Engineer: What surface does this antibody Fv cover?

Analyst: Two helical stretches and adjoining loops of a DUF3343 domain-containing protein from Actinomycetota, where small alanines and glycines lie among charged residues. All structures and binding effects here are computed, not measured.

Engineer: The target is: MNESNCYVILFDSTHQALSGEKALKEGGIKHAVINTPREFSVDCGISLRVEPHLKDDAVSALDAGGVMHAGVEPYRSRWK

The starting design is: VH: QVQLQQSGAEVKKPGESLKISCEASGYTDTRRFFGWVRQMPGKGLEWMGIIGLLESLTRYSPPFQGQVTITADRSITTAYLEWSSLKASDTAMYYCARLLILDGMITFDPWGQGTLVTVSS VL: DIQMTQSPDSLAVSLGERATINCESSQTLLRSDTGVNRLAWYQQKPGQPPKLLISWASTRASGVPDRFSGSGSGTSFTLTISSLQAEDVAVYYCQQSMQGPITFGQGTRLEIK

The two are predicted to dock like this:
């Protein structure tokens, strides 16, 4: 059974995703911009990936910046 | 070390505009969120809102939405708090503070020295 | 919104004695997945800006004397000063960051008896 190794922050629009990236930068939260994995049913093809220990900080930065998101999901990324 | 220097005390009349400032210095940290906090005379602390200095992302506490404007000038690492038309009820001490986001907790550290705003006829 | 209620509103304590300040939240501040309480304490001495004392309910900030301790979990938290010093005269505030908007308790004024 494959375990997750990251979290993916999902968005409903490109505007939200770009604002999310800016919020993570403002908060100093390490992240990657990725194509939304196919298994997630959202309208936006852009998502943010964070390491597990940064998940709560990332959500806090989004909240601080007033950025809406469509969910935060565990995921297994093959890229390192 | 990050230091926050606020603009000086203000004495104003109702209906006048005002813009106060908070300049960050000593900065090597990538964390650029700053908040404004109001303290009315003899009262507690009220979170007014937050701004990111680089991207000007803002979030207001609901009672302050539409009542004040928070802006920033990234070229001089300065945040601003602005009223278009002051009321006597705006009389208060106004603090700026840096937001630290660490291990799921948001805290305010450091704080500026405060700007006393007095609005009276 | 999460309401933060402190008790008492004020107290007077003799030098060297223990001071206890309580903070209650209207909703849990405990993250079940991490076991972390999203509560902070601040000290505001007369004429000064607030200063961070404690994060995560119980972790002292750098430079804070060990006579200050925080405890509690979920919805009920306590700040304790084990041996009151003259320089501890201040108003103390609790603050939550479990849910936006960020909210503070109304403050507890501590004086020398």
């Amino acid at each position: 059974m494959n375990e997750s190794n990251c979290y993916v922050i999902l968005f409903d629009s490109t505007h939200q995703a770009l604002s999310g990236e800016k919020a993570l930068k403002e908060g100093g939260i390490k992240h990657a911009v990725i194509n939304t994995p196919r298994e997630f049913s959202v309208d936006c093809g852009i998502s943010l990936r964070v390491e597990p220990h940064l998940k709560d900080d990332a959500v806090s930065a989004l909240d601080a910046g007033g950025v809406m998101h469509a969910g935060v999901e565990p995921y297994r990324s093959r890229w390192k | 070390q990050v230091q926050l220097q606020q603009s000086g005390a203000e004495v104003k009349k109702p209906g006048e505009s005002l813009k106060i400032s908070c300049e960050a210095s000593g900065y090597t940290d990538t964390r650029r969120f700053f908040g404004w906090v109001r303290q009315m005379p003899g009262k507690g602390l009220e979170w007014m809102g937050i701004i990111g200095l680089l991207e000007s992302l803002t979030r207001y506490s609901p009672p302050f939405q539409g009542q004040v404007t928070i802006t920033a000038d990234r070229s001089i690492t300065t945040a601003y708090l602005e009223w278009s038309s002051l009321k006597a009820s705006d009389t208060a001490m106004y603090y700026c503070a840096r937001l630290l986001i660490l291990d799921g907790m948001i805290t305010f550290d450091p704080w500026g020295q405060g700007t006393l705003v007095t609005v009276s006829s | 919104d999460i309401q933060m209620t402190q008790s008492p509103d004020s107290l007077a304590v003799s030098l060297g004695e223990r001071a206890t300040i309580n903070c209650e939240s209207s909703q849990t501040l405990l993250r079940s997945d991490t076991g972390v309480n999203r509560l902070a304490w601040y000290q505001q001495k007369p004429g000064q800006p607030p200063k961070l004392l404690i994060s995560w309910a119980s972790t002292r900030a750098s430079g804070v004397p060990d006579r200050f301790s925080g405890s509690g979990s979920g919805t009920s938290f306590t700040l304790t000063i084990s041996s009151l010093q003259a320089e501890d005269v201040a108003v103390y505030y609790c603050q939550q960051s479990m849910q936006g908007p960020i909210t503070f308790g109304q403050g507890t004024r501590l004086e020398i008896k």

Numbering is sequential along each chain. Binder residues carry VH or VL; unmarked ones are the target's. The parent is the best design so far.

VH Leu99 grazes Ala64. What is the net effect of VH L99I?

Analyst: No net change in predicted binding, so the parent stays. Isoleucine makes no steady contact, suggesting that this touch matters little.

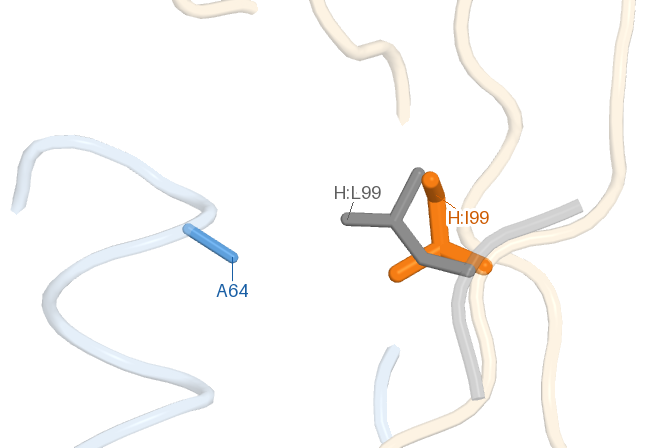
VH L99I near Ala64, with old side chains gray, new ones orange and target residues blue. These views use one predicted model apiece and draw its polar contacts as dashes; the text counts only contacts that most of the models share.

Engineer: VH Arg32 hydrogen-bonds to Glu26, backbone to backbone, and VH Leu57 rests on Ala23. Is VH R32L+L57Q expected to keep, gain or lose binding?

Analyst: It likely loses a great deal. No reliable pose emerges, so contacts cannot explain it, and either replacement could be responsible.

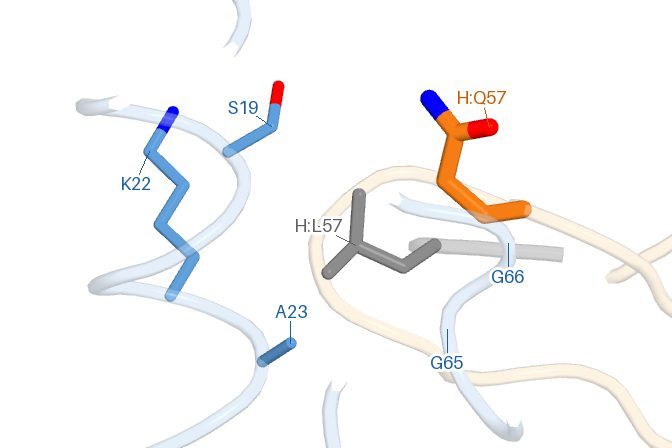
VH L57Q with Ser19, Lys22, Ala23, Gly65 and Gly66.

Engineer: VH Arg31 brushes Glu26 and Gly27; VH Asp103 makes a backbone hydrogen bond with the like-charged Asp57. Would VH R31Y+D103K be expected to raise or lower binding?

Analyst: Neither, most likely; the parent stays. Tyrosine lies across Lys25 through Gly28, and lysine keeps the bond without the repulsion, but VH Arg59 loses its salt bridge to Asp63. Gains and losses may cancel.

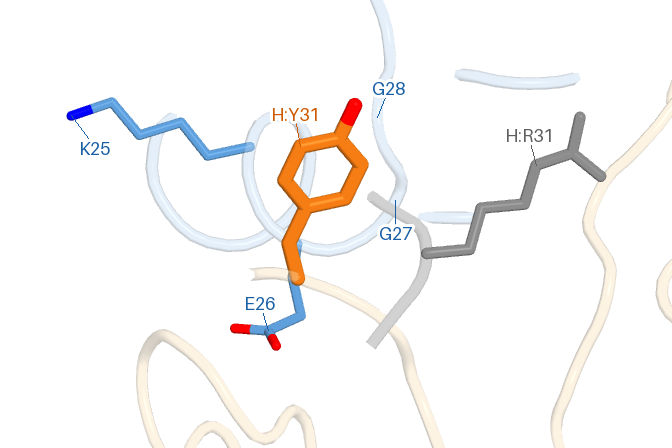
VH R31Y with Lys25 through Gly28, the old binder laid onto the new pose.

Engineer: VH Gly52 skims Glu26; VL Arg31 pairs with Asp56, close to Lys55. Assess the predicted affinity of VH G52K + VL R31Y.

Analyst: A large predicted loss, with no dependable pose. Lysine may not fit where glycine sits, and tyrosine cannot form the salt bridge.

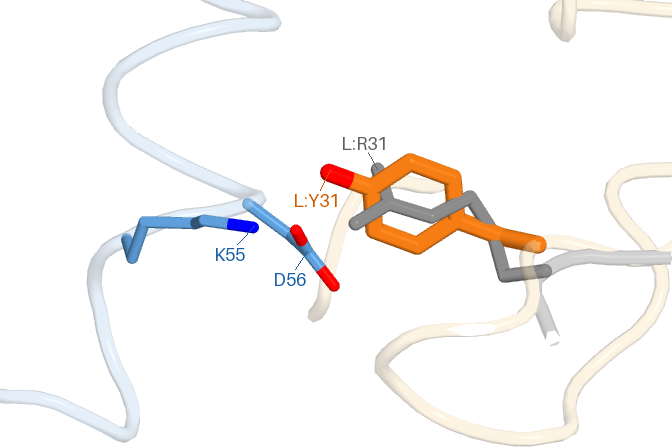
VL R31Y with Lys55 and Asp56, laid onto the parent's pose.

Engineer: VH Thr30 lightly touches Lys25, Glu26 and Gly28, while VH Ile50 packs against Ala64. What is the net effect of VH T30S+I50V?

Analyst: A predicted gain, making this the parent. Serine keeps the light contacts, and valine only grazes Ala64. Each sheds a methyl group, perhaps easing the fit, though the contacts show no clear cause.

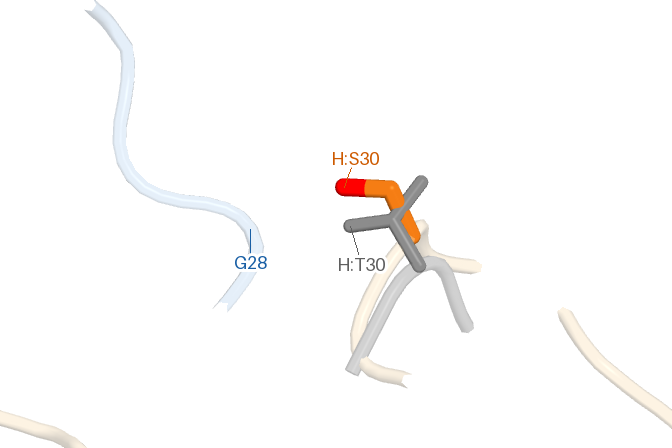
VH T30S beside Gly28.

Engineer: Besides that touch from VH Val50, VL Gly100 makes a backbone hydrogen bond with Asp63. Is VH V50A + VL G100E expected to keep, gain or lose binding?

Analyst: It likely loses heavily, and its placement is uncertain. Glutamate could repel Asp63, or alanine could leave a cavity.

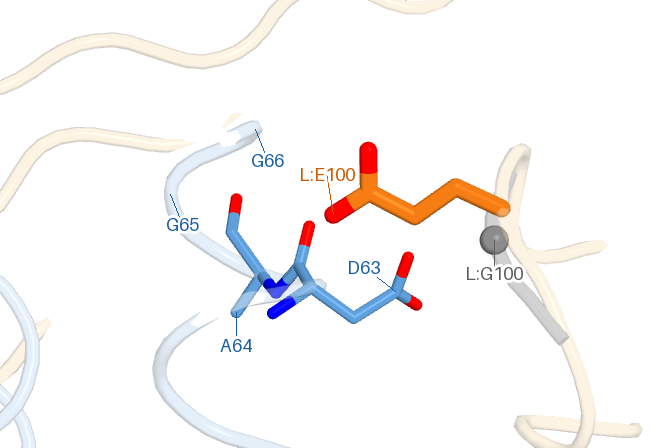
VL G100E with Asp63 through Gly66, laid onto the parent's pose.

Engineer: VH Arg59 forms a salt bridge with Asp63, hydrogen-bonds to its backbone and lies against Gly65 and Gly66. Would VH R59E be expected to raise or lower binding?

Analyst: Lower it sharply, most likely. No convincing pose remains. This lone replacement presumably removes the hydrogen-bond donor and turns attraction to Asp63 into repulsion.

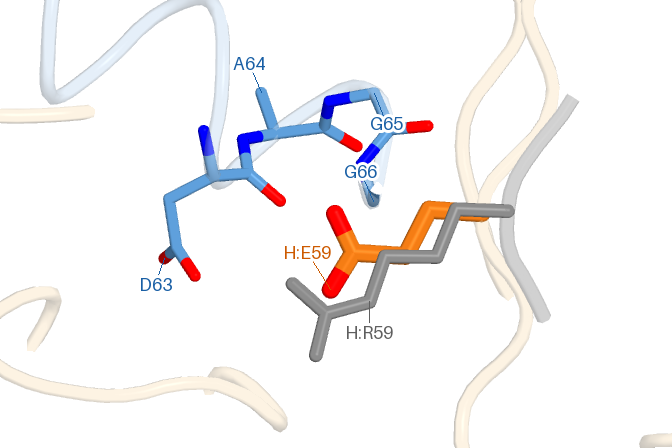
VH R59E with Asp63 through Gly66, laid onto the parent's pose.

Engineer: VH Leu54 packs against Glu26 and makes a backbone hydrogen bond with it. Assess VH L54R.

Analyst: It is predicted to lose affinity. The bond survives but the packing goes, and no salt bridge appears. Nonpolar contact seems more useful here than an opposite charge.

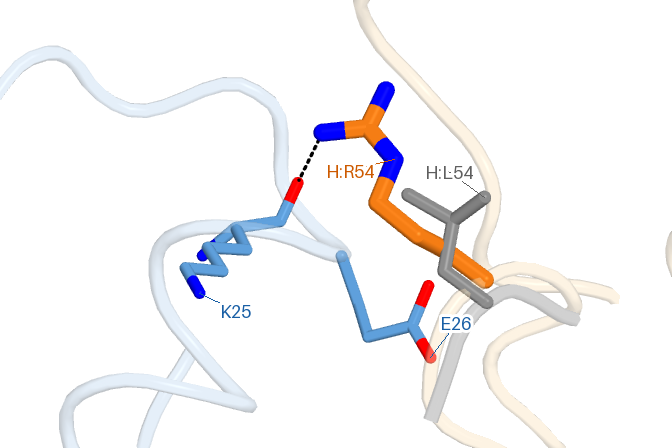
VH L54R beside Lys25 and Glu26.

Engineer: VH Arg32 has its backbone bond to Glu26, and VH Leu102 brushes Asp57. What is the net effect of VH R32I+L102R?

Analyst: A large predicted loss, without a trustworthy pose. Both variants replacing VH Arg32 fare badly, hinting that its side chain supports the loop, but neither isolates it.

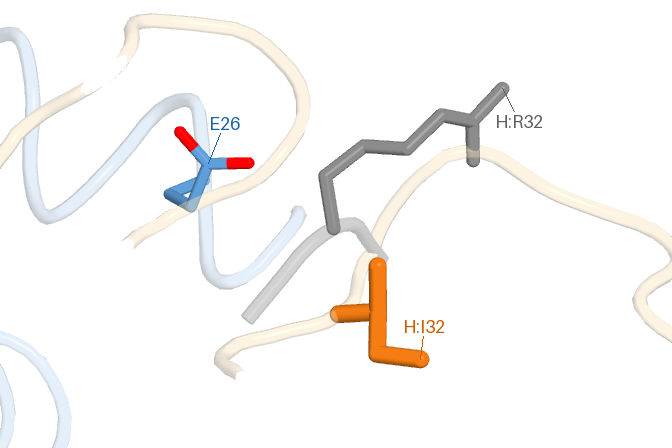
VH R32I near Glu26.

Engineer: VH Arg59 holds Asp63, and VH Ile101 sits on Asp57, Ser60 and Ala61. Is VH R59Q+I101W expected to keep, gain or lose binding?

Analyst: It likely loses substantially. Tryptophan also reaches Gly27, but glutamine retains only the packing on Gly65 and Gly66, and VL Gly100 loses its bond too. Releasing Asp63 may be the cause, or the bulky ring may shift the fit.

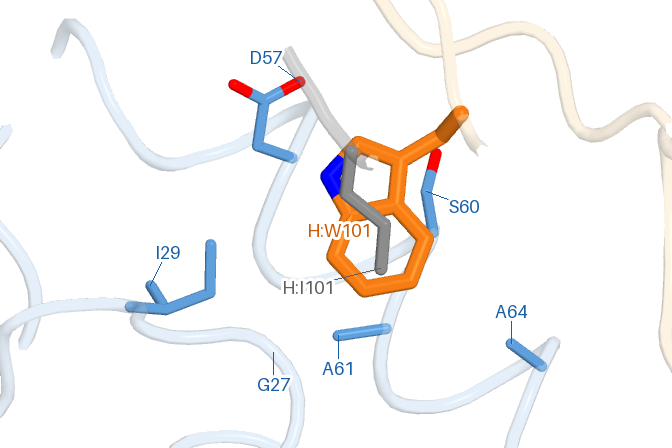
VH I101W with Gly27, Ile29, Asp57, Ser60, Ala61 and Ala64.

Engineer: VH Leu53 makes a backbone hydrogen bond with Glu26. Would VH L53N be expected to raise or lower binding?

Analyst: Lower it greatly, by prediction. That bond persists, yet VH Phe33 loses contact with Ala61, VH Leu54 its packing on Glu26, and VH Leu57 its contact with Val67. The leucine probably braces its neighbours in a way polar asparagine cannot.

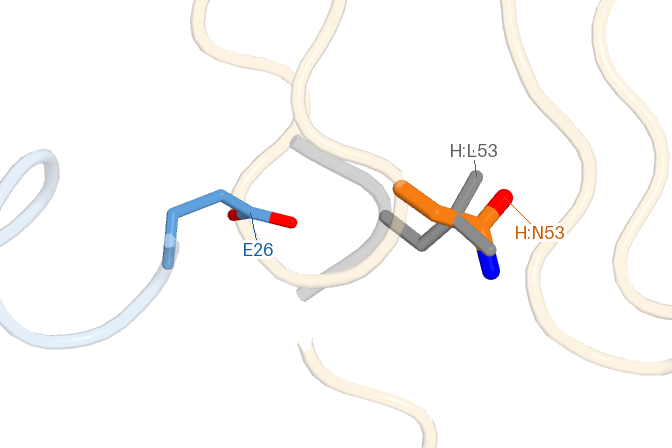
VH L53N near Glu26.

Engineer: VH Ile106 rests on Ser60, and VL Arg31 pairs with Asp56 near Lys55. Assess VH I106L + VL R31K.

Analyst: It is predicted to gain affinity and becomes the parent. Both new residues repeat the old contacts, which leaves the gain unexplained and the credit unassigned.

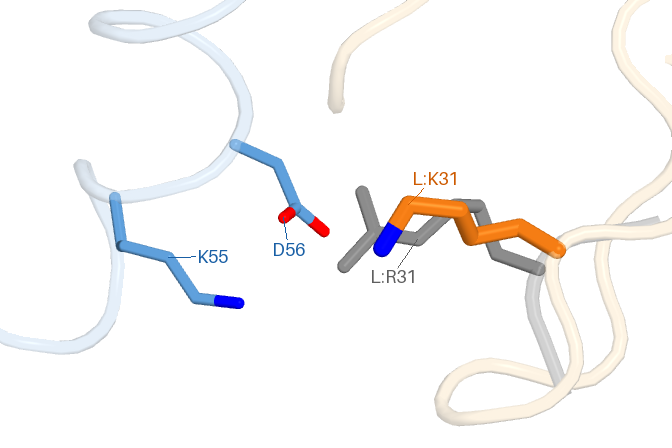
VL R31K with Lys55 and Asp56.

Engineer: VH Glu55 lies against Lys22 and Glu26, with a backbone hydrogen bond to the latter. What is the net effect of VH E55F?

Analyst: A predicted gain, carried forward as the parent. Phenylalanine keeps those contacts and adds Lys25, while VH Arg59 shifts its packing toward Asp63 and Ala64. The ring plausibly covers the lysines' hydrocarbon stems while removing a negative charge beside Glu26.

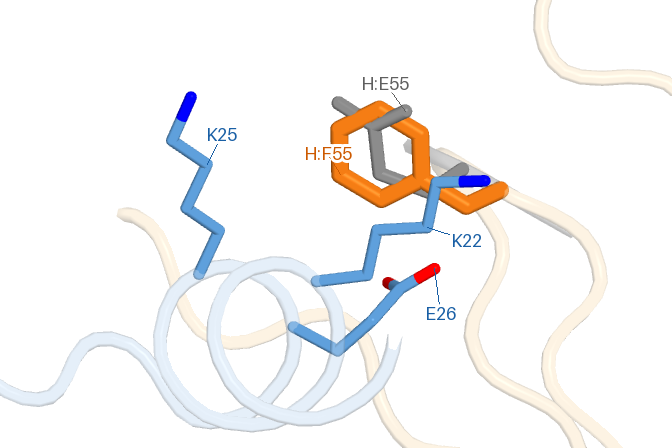
VH E55F with Lys22, Lys25 and Glu26.

Engineer: Starting from VH Phe55 on Lys22, Lys25 and Glu26, is VH F55L expected to keep, gain or lose binding?

Analyst: It is expected to lose binding. Leucine touches the same residues, but VH Leu54 stops packing on Glu26 and VH Arg59 on Asp63, despite some new contacts nearby. A broad ring seems to offer more than hydrophobicity alone.

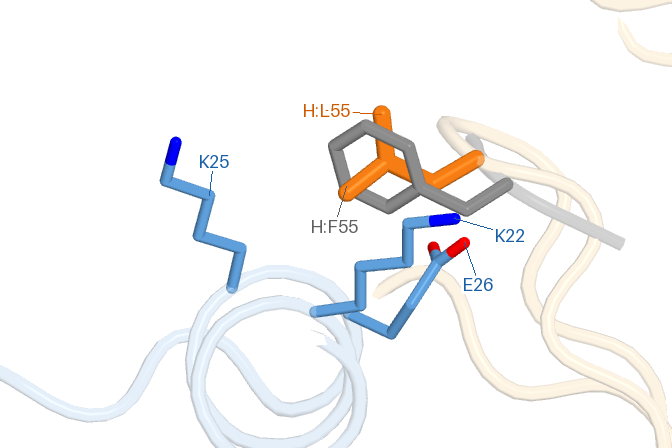
VH F55L with Lys22, Lys25 and Glu26.

Engineer: VH Leu102 brushes Asp57. In this parent, VL Lys31 sits near Lys55 and no longer shows its salt bridge. Would VH L102Q + VL K31A be expected to raise or lower binding?

Analyst: Neither, most likely, so the parent stays. Glutamine still brushes Asp57, and alanine has no lasting contact. Both positions appear peripheral.

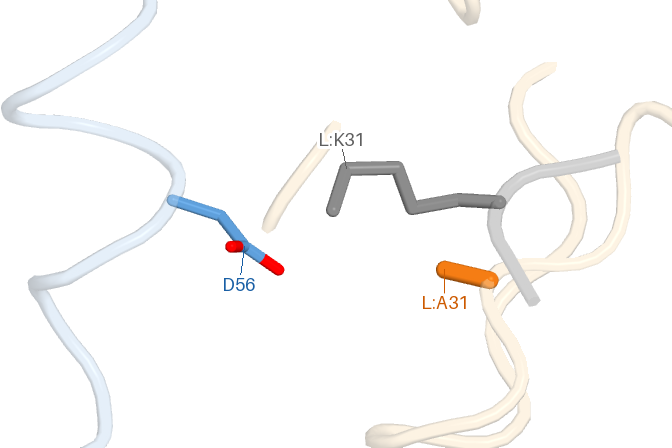
VL K31A near Asp56.

Engineer: VH Phe33 spans both helical stretches, touching Ala23, Glu26, Gly27, Ala61, Ala64 and Gly65; VH Gly52 skims Glu26. Assess VH F33L+G52S.

Analyst: A large predicted loss of affinity, with no settled pose. Leucine may underfill this patch of small residues, or serine may crowd a position that needs glycine.

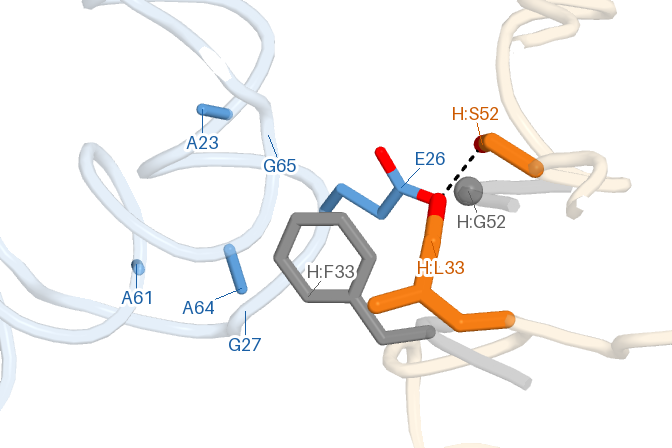
VH F33L+G52S with Ala23, Glu26, Gly27, Ala61, Ala64 and Gly65.

Engineer: VH Phe55 covers Lys22, Lys25 and Glu26; VH Arg59 holds Asp63 and touches Ala64 and Gly66. What is the net effect of VH F55E+R59Y?

Analyst: A large predicted loss. Glutamate gives up Lys25, and tyrosine lies on Gly65 and Gly66 without bonding to Asp63. Both probably contribute, given the earlier results at these positions.

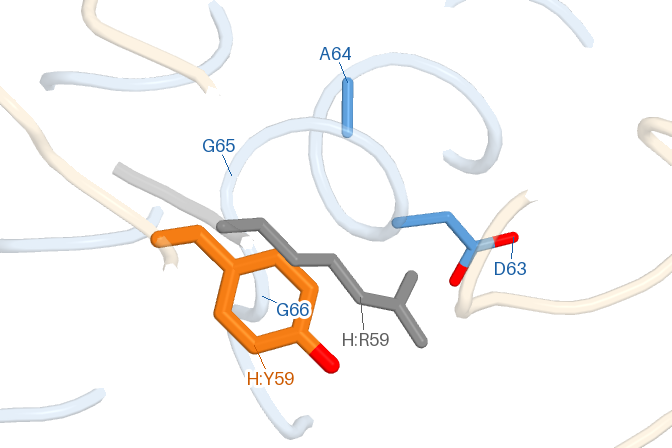
VH R59Y with Asp63 through Gly66.

Engineer: Which design is best overall?

Analyst: The one carrying VH T30S+I50V+E55F+I106L and VL R31K. It has a confident modelled interface and is predicted to bind far better than the start.

Its sequence is: VH: QVQLQQSGAEVKKPGESLKISCEASGYTDSRRFFGWVRQMPGKGLEWMGVIGLLFSLTRYSPPFQGQVTITADRSITTAYLEWSSLKASDTAMYYCARLLILDGMLTFDPWGQGTLVTVSS VL: DIQMTQSPDSLAVSLGERATINCESSQTLLKSDTGVNRLAWYQQKPGQPPKLLISWASTRASGVPDRFSGSGSGTSFTLTISSLQAEDVAVYYCQQSMQGPITFGQGTRLEIK

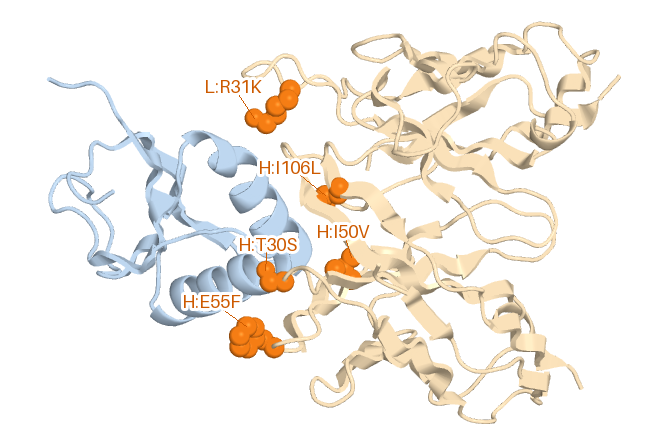
The final complex, target pale blue and binder pale orange, with side chains that differ from the start as orange spheres.

Engineer: What does this target want from a binder?

Analyst: The predictions favor an aromatic ring at VH 55 over Lys22, Lys25 and Glu26, leucines at VH 53 and 54 beside Glu26, and arginine at VH 59 against Asp63. That arginine probably offers more than its salt bridge, which one variant loses at no net predicted cost.

The best model also has VH Phe33 across the alanines and glycines, aliphatic VH Ile101 and Leu106 on Ser60, and VL Asp33 and Arg38 pairing with Lys55 and Asp56, though no variant isolates these.

The predictions argue against acid at VH 59 and polar replacements at VH 53 or 54. With less certainty, since the evidence comes from paired replacements, they also discourage replacing VH Arg32 or enlarging VH Gly52 and VL Gly100.